Substitutions in a nanobody against a PqqD family protein

The target is a PqqD family protein from Actinomycetes.

Target sequence: MNIADETYIRALNLTVRRGEDGGLLLETYFGRYTLNRDARQVWQFIDGHRPVHVVAELVAEARGEDHDAVHGPVEELCERLAELGLLERA

Starting nanobody sequence: EVQLVESGGGVVQPGGSLRLSCVASRIIFRLSVMAWYRQTPGNQRDWLATILASGKTSYADSVKGRFTVSRDNAKNTVYLQMNSLRPEDTALYYCRDFWNDYWGQGTLVTVSS

Folding the sequences together gives this model.
């Protein structure tokens, strides 16, 4: 319910490499995951100190998009990354 | 390559309803975030509604209560139900795969008295 108020940190045992087309390749014990260029922007703003709603606002500003268009997608992406073990609660 | 095909546009009187469809191919649709936008000549595309992979929805203030976005994952289709249409809703309507930034060709909706 309050995912917007959660603060995430990138997982500690994660290898991050450049992916194709400006994205990222994330490697864990359990597998390899790709973030495309747009999802990478979300990842880049996650610093262990920003709640998700702040990350979403920064993404919207960086992309020049309506803030209300961005909050839901960013919240869902963060939830999925956490489910995959790529993000942890700070 | 991803293809998004909108349909269901047409001419309707003020107060009327239309249902737009967008069929997606070559994506993992159940995991997609799908959105609807519209555009009038000389203006930027305006965001209208988003439906998340979870099924949660959000709407721009200008369409709340009148438009409803929904999805049918079995058909790789996202819908926009438009009720209580007004002349200012006249526009070219696009669906978008939000994270992959793919757009359809658009379907025209004309609301005229």
């Amino acid at each position: 319910m309050n995912i917007a108020d959660e603060t995430y940190i990138r997982a500690l045992n994660l290898t991050v490499r450049r992916g194709e087309d400006g994205g990222l390749l994330l490697e864990t014990y359990f597998g390899r995951y790709t973030l495309n260029r747009d999802a990478r922007q979300v990842w880049q703003f996650i610093d262990g100190h920003r709640p998700v709603h702040v990350v979403a606002e920064l993404v919207a500003e960086a992309r020049g998009e309506d803030h209300d268009a961005v909050h839901g997608p960013v919240e869902e992406l963060c939830e999925r990354l956490a489910e995959l073990g790529l993000l942890e609660r700070a | 390559e991803v293809q998004l095909v909108e349909s269901g546009g047409g001419v309707v009187q003020p107060g009327g309803s239309l249902r737009l469809s967008c069929v997606a191919s070559r994506i993992i649709f159940r995991l997609s975030v799908m959105a609807w936008y519209r555009q009038t000549p000389g203006n930027q595309r305006d965001w209208l509604a988003t439906i998340l992979a979870s099924g949660k929805t959000s709407y721009a203030d200008s369409v709340k209560g009148r438009f409803t976005v929904s999805r049918d994952n079995a058909k790789n289709t996202v819908y926009l139900q438009m009720n209580s249409l007004r002349p200012e809703d006249t526009a070219l309507y696009y669906c978008r795969d939000f994270w992959n930034d793919y757009w359809g060709q658009g379907t025209l909706v004309t609301v005229s008295s």

All structures and binding effects here are predicted, not measured, and may be mistaken.

Step 1 makes the substitutions A53R, S58D and W99D in the starting nanobody, our initial reference (numbering is sequential along each chain, not by an antibody scheme). With these in place, predicted binding falls sharply. In the reference, the binder's Trp99, in CDR3, lies against the target's Asp38, Ala39, Val42, Pro73, Val74 and Leu77, and its backbone hydrogen-bonds to target Asn36. A small, charged aspartate seems a poor match for that largely nonpolar patch. However, the variant has no reliable bound structure, and the two CDR2 substitutions may share the blame.

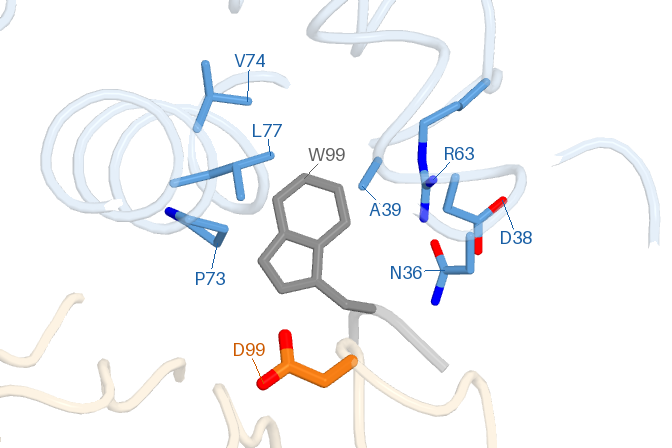
W99D, overlaid on the reference pose, with the old side chain gray, the new one orange, and target residues including Asp38, Pro73 and Leu77 blue. Each close-up shows one of several predicted models, with close polar atoms joined by dashes; only those that persist from model to model count as bonds in the text.

Step 2 tries R30P, A53R and W99F. For this set, the model expects binding to fall steeply, and it cannot place the binder with confidence. In the reference, binder Arg30 has no lasting contact, while Ala53 bonds through its backbone to target Glu76. Phenylalanine keeps position 99 aromatic but may be too small to cover the same patch. A proline constraining CDR1 or a bulky arginine in CDR2 could also contribute.

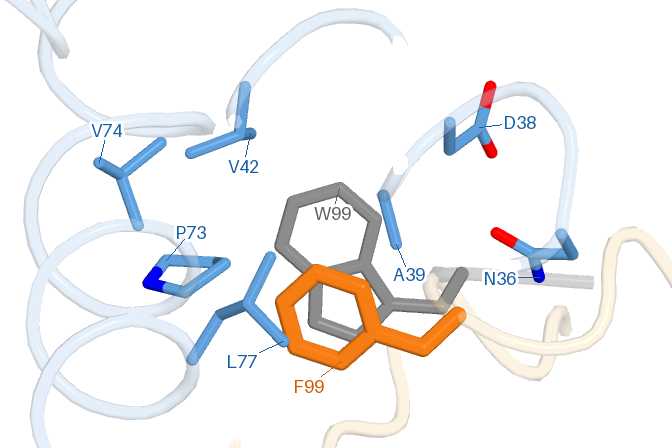
W99F beside the target's Ala39, Val42, Pro73, Val74 and Leu77.

Step 3 combines L31S, L52F and F98L, which appear to impair modelled binding severely. Beforehand, binder Leu52 rests on Gly72, Pro73 and Glu76 of a target helix, binder Phe98 covers target Val70 and Pro73, and binder Leu31 grazes target Arg80. No dependable complex emerges afterward. Positions 52 and 98 both stay hydrophobic, so shape may matter there as well as greasiness, though the three effects cannot be separated.

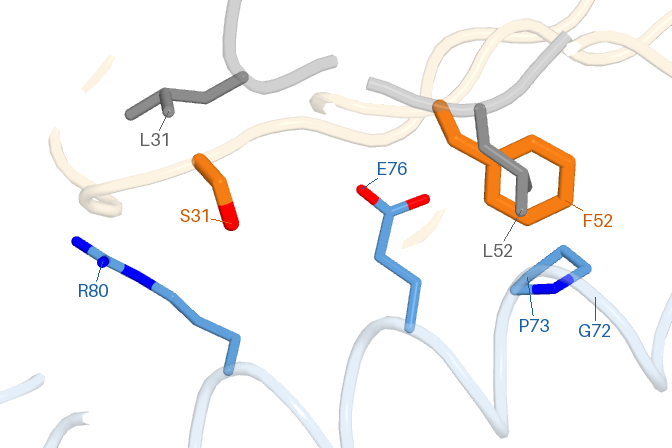
L52F and L31S with the target's Gly72, Pro73, Glu76 and Arg80.

Step 4 introduces I28N, S58N and F98Y. Carrying them, the nanobody is predicted to be a stronger binder than the reference. Its Tyr98 keeps a ring on target Pro73 and trades packing on Val70 for a hydrogen bond to Glu65, whose carboxylate is a natural partner for a hydroxyl. Binder Asn58 hydrogen-bonds to the backbone of target Asp68, a residue the shorter serine only brushed. Position 28 makes no persistent contact either way. Either new bond could explain the gain, and all three substitutions pass into the new reference.

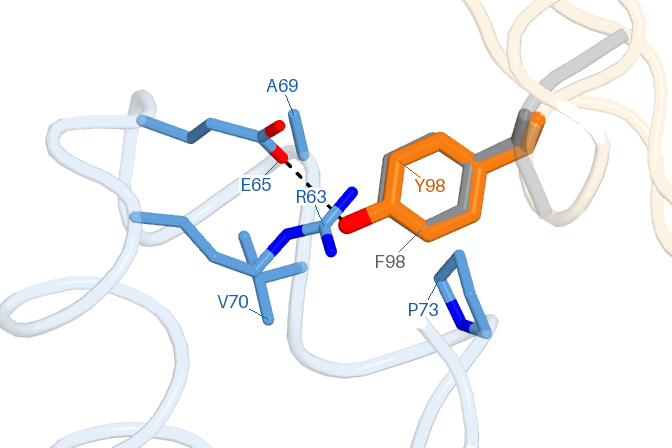
F98Y among the target's Arg63, Glu65, Val70 and Pro73.

Step 5 applies A53R, N58S and W99F. Computed binding strength for this variant seems far lower than for the reference, and its placement is uncertain. It gives up the asparagine that bonds to target Asp68 and again shrinks the ring at binder position 99. Losing tryptophan is a plausible cause, but A53R has accompanied each such loss so far, so the two remain entangled.

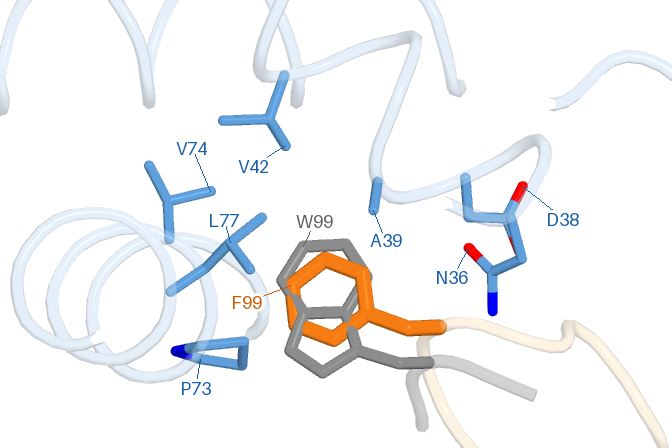
W99F facing the target's Asn36, Asp38, Val42, Val74 and Leu77.

Step 6 brings V33S, A53G and Y98F. With these in place, modelled binding falls. Binder Ser33 stays on target Pro73, as valine did, and adds a hydrogen bond to Glu76, while binder Gly53 preserves the backbone bond to that glutamate. Phe98 lies against the target's Arg63, Val70 and Pro73 but loses the bond to Glu65, which the binder's Tyr37 picks up. Binder Leu31 also settles against target Arg80. The added contacts evidently do not compensate, perhaps for the missing hydroxyl or for the flexibility glycine gives a loop.

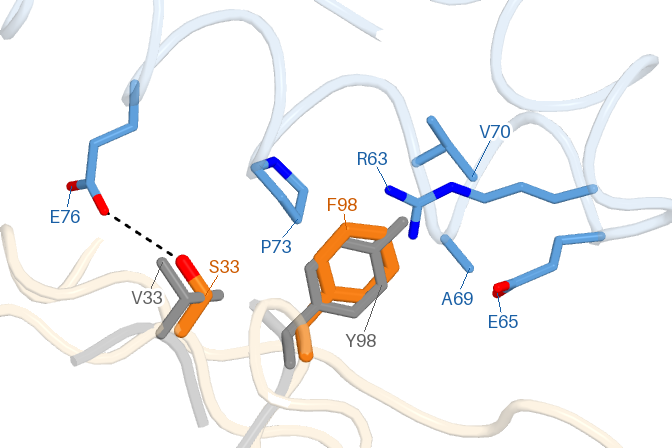
Y98F and V33S with the target's Arg63, Glu65, Pro73 and Glu76.

Step 7 pairs V33T with Y98F. For this pair, the model expects binding to fall. Threonine is shaped much like valine and keeps the contact with target Pro73. Binder Phe98 sits on target Val70 and Pro73, and binder Tyr37 again takes over as the partner of Glu65. The recurring loss suggests that this bond is an imperfect replacement for the one from Tyr98, although both steps also make position 33 more polar.

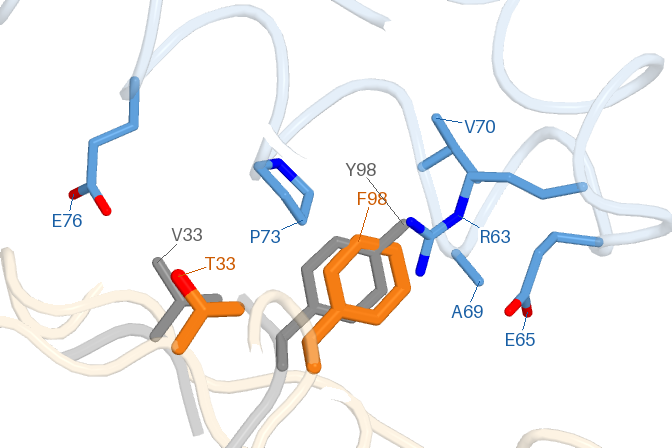
Y98F and V33T near the target's Glu65, Val70, Pro73 and Glu76.

Step 8 makes L31D and Y98L, which together appear to impair predicted binding greatly, leaving no trustworthy bound arrangement. Leucine has neither the flat ring that binder Tyr98 lays on target Pro73 nor a hydroxyl for Glu65. An aspartate at 31 might in principle attract target Arg80, but nothing here shows that it does. Both variants with Leu98 fare very poorly, hinting at a need for the ring.

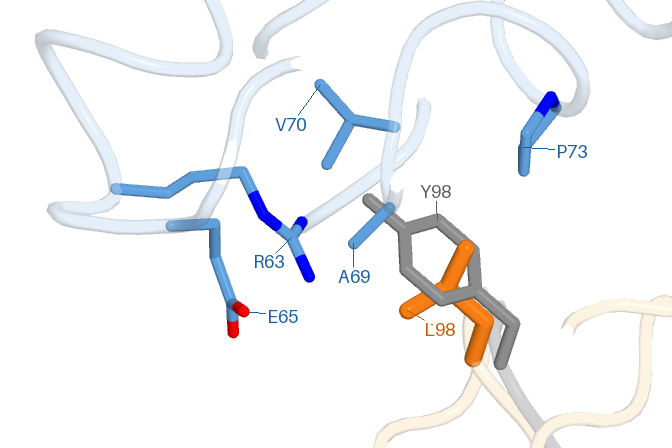
Y98L beside the target's Glu65, Ala69, Val70 and Pro73.

Step 9 tests D101Y alone. Carrying it, the nanobody is expected to be a weaker binder than the reference. Binder Asp101 sits close to target Asp38, where the negative charges should repel. Tyrosine removes that conflict but only skims the target's Asp21, Arg37 and Asp38. These contacts do not explain the loss; possibly a large ring is awkward here, with little to pack against.

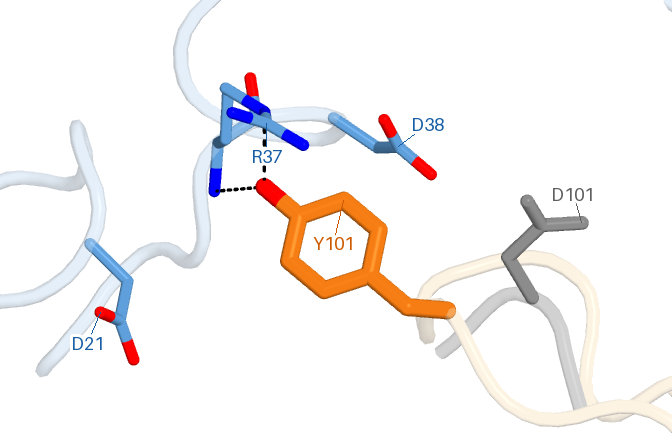
D101Y with the target's Asp21, Arg37 and Asp38.

Step 10 is the single substitution Y98H. Modelled binding strength for this variant seems much lower than for the reference, with no convincing docked position. This time the effect belongs to binder position 98 alone. Histidine is aromatic and can form hydrogen bonds, but it is shorter and more polar than tyrosine, and probably cannot both cover target Pro73 and reach Glu65. Phenylalanine does support a bound structure, which points to the larger, less polar ring as the basic requirement.

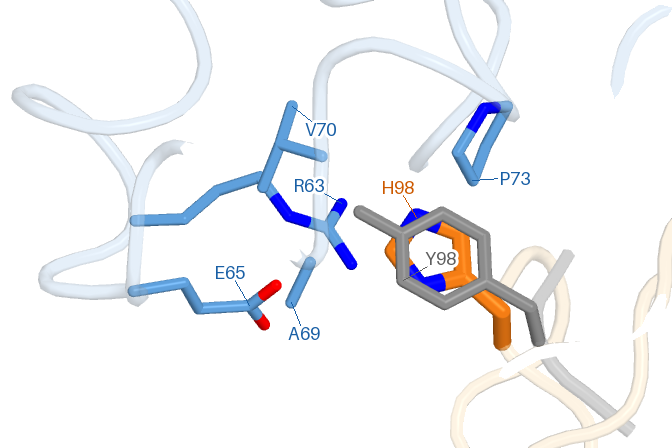
Y98H among the target's Arg63, Glu65, Val70 and Pro73.

Step 11 joins A53S, Y98F and D101G. With these in place, predicted binding stays about level, and the reference is kept. Binder Ser53 retains the backbone bond to target Glu76 and adds hydrogen bonds to Glu76 and Arg80. Phe98 cedes target Glu65 to binder Tyr37, bonds through its backbone to target Arg63, and contacts Arg63, Ala69, Val70 and Pro73. Gly101 hardly meets target Asp38 but removes the opposing negative charge. Gains at 53 or 101 may be offsetting a cost at 98.

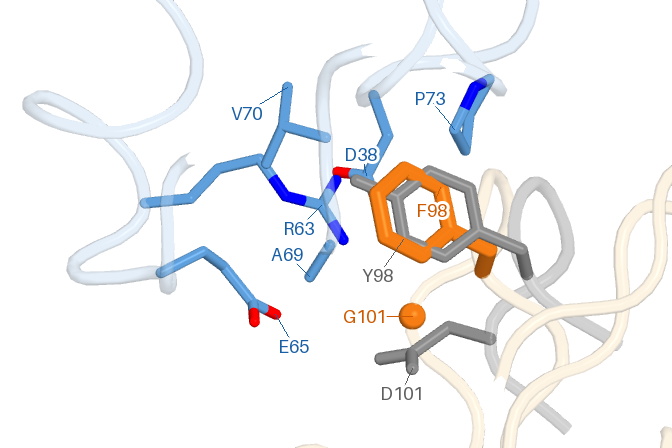
Y98F and D101G with the target's Asp38, Arg63, Glu65 and Pro73.

Step 12 changes three consecutive CDR3 residues through Y98R, W99G and N100R. For these, the model expects binding to fall a long way, and it finds no credible complex. Both rings that lay on target Pro73 are gone, along with the binder's Asn100, which hydrogen-bonded to target Asn36. Arginines might look attractive near the target's acidic residues, but charge seems unable to replace so much close packing.

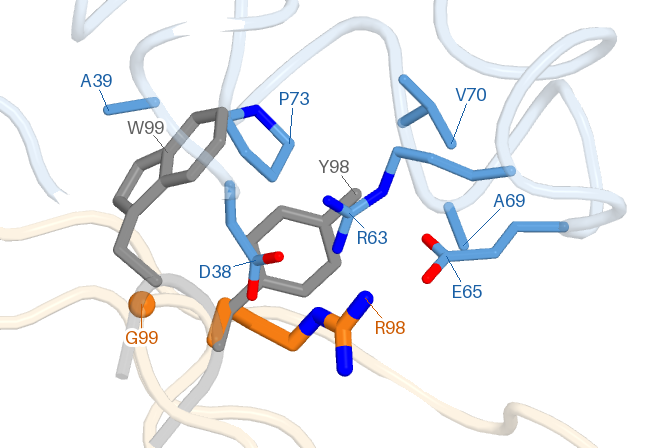
W99G and Y98R, overlaid on the reference pose, near the target's Asp38, Ala39, Glu65 and Pro73.

Step 13 tries L31K, S54D and Y98F, a combination that appears to impair computed binding. Binder Lys31 puts a positive charge next to target Arg80, where leucine made only light contact. Binder Asp54 keeps the backbone bond to target Glu76 but replaces serine's side-chain hydrogen bond with a negative charge beside that glutamate. Phe98 once more leaves target Glu65 to binder Tyr37. Any of the three could be costly, and the like-charge pairings offer a simple chemical reason.

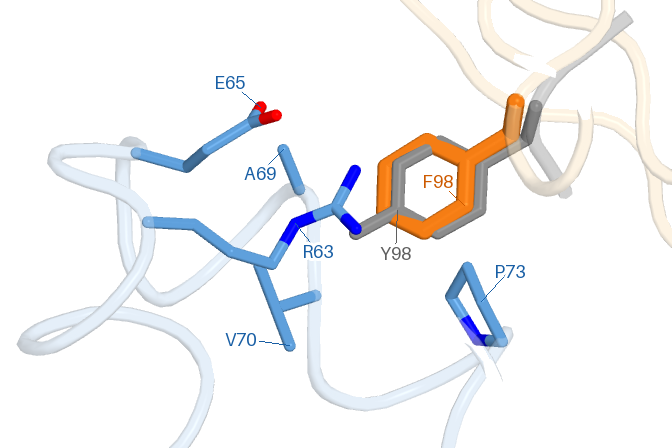
Y98F next to the target's Arg63, Glu65, Val70 and Pro73.

Step 14 makes W99D by itself. Carrying it, the nanobody is predicted to be a far weaker binder than the reference, with no well-defined position on the target. Unlike step 1, this isolates the substitution. The likely explanation is that aspartate leaves the target's Ala39, Val42, Pro73, Val74 and Leu77 uncovered while bringing negative charge toward Asp38. Burying a carboxylate also means stripping away its water, a cost that a nonpolar surface cannot repay.

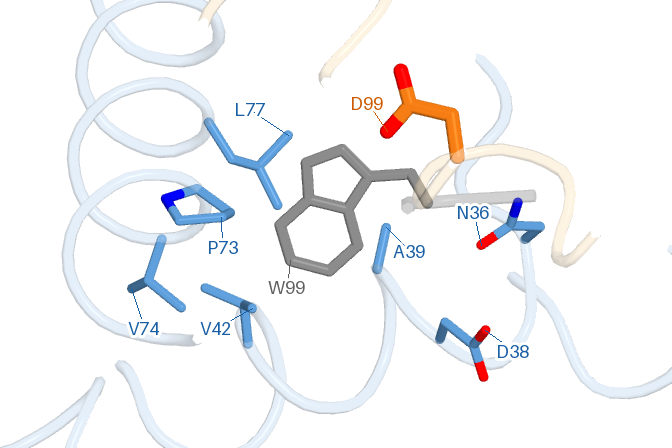
W99D, overlaid on the reference pose, with the target's Asp38, Val42, Pro73, Val74 and Leu77.

Step 15 pairs S54R with N100G. Predicted binding strength for this variant seems higher than for the reference. Binder Arg54 gives up serine's side-chain bond to target Glu76, keeps the backbone one, and reaches along the helix to form salt bridges with Glu79 and Glu83, despite the nearby positive charge of Arg80. The backbone of binder Leu31 gains a bond to that arginine. Gly100 loses asparagine's hydrogen bond to target Asn36. The salt bridges are the likeliest benefit, though glycine could also help CDR3 settle, and both substitutions join the reference.

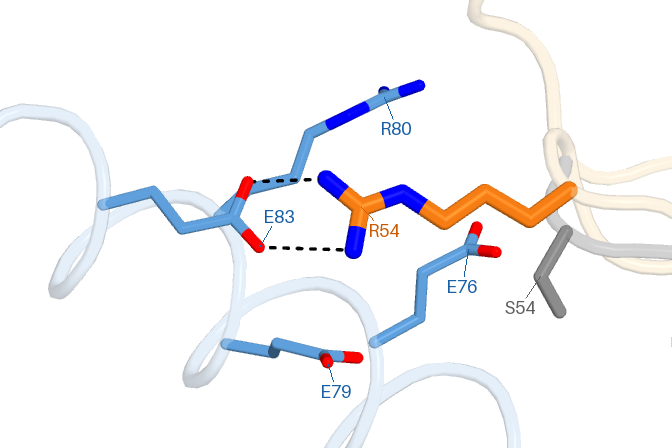
S54R with the target's Glu76, Glu79, Arg80 and Glu83.

Step 16 introduces V33K, L52H and W99Y, which appear to impair modelled binding drastically. In the reference, the binder's Val33, Leu52 and Trp99 all press on target Pro73. The variant cannot be placed reliably, so its contacts are unknown. Plausibly, adding a charge, a polar ring and a smaller aromatic disrupts the nonpolar cluster around that proline.

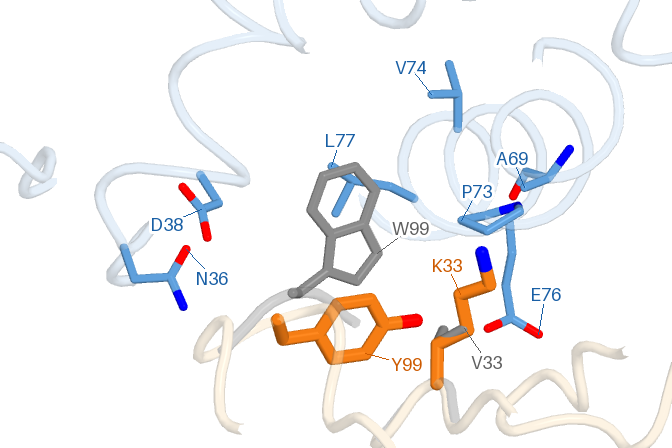
W99Y and V33K, overlaid on the reference pose, beside the target's Asp38, Pro73, Glu76 and Leu77.

Step 17 tests D101N alone. With it in place, predicted binding rises, and this variant becomes the reference. Asparagine is about the size of aspartate but neutral, and binder Asn101 makes only glancing contact with target Asp38. The gain therefore probably comes from relieving repulsion. Tyrosine removed the same charge in step 9 and did worse, albeit in an earlier reference, which suggests that the replacement also needs to be compact.

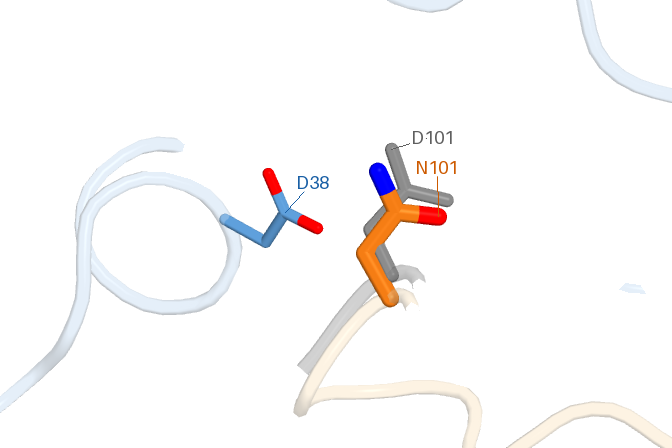
D101N beside the target's Asp38.

Step 18 combines L31Q, A53Y and N58R. For this set, the model expects binding to fall. Binder Gln31 hydrogen-bonds to target Arg80, against which the reference's leucine now packs. Tyr53 keeps the backbone bond to target Glu76 and leans on Glu76 and Arg80, and binder Arg54 is no longer close to Arg80. Against these apparent gains, Arg58 loses the bond to the backbone of target Asp68 and only brushes Asp68, His71, Gly72 and Glu75. That lost bond may be the reason, but it is not isolated.

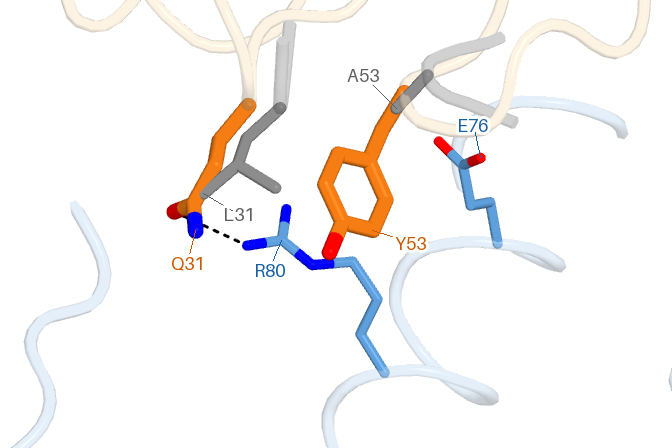
A53Y and L31Q with the target's Glu76 and Arg80.

The best design overall is the reference from step 17, which carries I28N, S54R, S58N, F98Y, N100G and D101N. It is predicted to bind far better than the starting nanobody, and its interface is modelled with confidence.

Final sequence: EVQLVESGGGVVQPGGSLRLSCVASRINFRLSVMAWYRQTPGNQRDWLATILARGKTNYADSVKGRFTVSRDNAKNTVYLQMNSLRPEDTALYYCRDYWGNYWGQGTLVTVSS

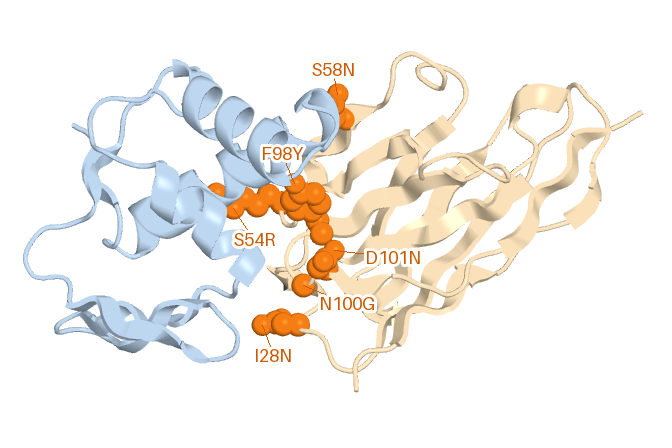
The whole final complex, with the target pale blue, the binder pale orange, and side chains that differ from the start as orange spheres.

The predictions favor a binder built around two aromatic residues in CDR3. Position 99 calls for tryptophan, covering the target's nonpolar patch at Ala39, Val42, Pro73, Val74 and Leu77. Position 98 does best with tyrosine, which rests on Pro73 and bonds to Glu65, although phenylalanine can be accommodated. Around them, the best design keeps nonpolar Val33 and Leu52 against target Pro73, and Leu31 against target Arg80. Binder Trp47, on target Asp68 and Ala69, and binder Arg96, paired with target Glu65, also belong to the interface but are never varied.

At the edges, the predictions favor complementary polar groups: an arginine at 54 for target Glu79 and Glu83, an asparagine at 58 for the backbone of target Asp68, and a CDR2 backbone bonded to target Glu76. The support for Arg54 and Asn58 comes from combined substitutions, whereas neutral, compact Asn101 near target Asp38 helps on its own. The clearest things to avoid are aspartate at 99, histidine at 98 and tyrosine at 101. With less certainty, the predictions also disfavor any other replacement of Trp99, leucine at 98, polar residues in place of those packed around target Pro73, and new like charges that find no compensating partner.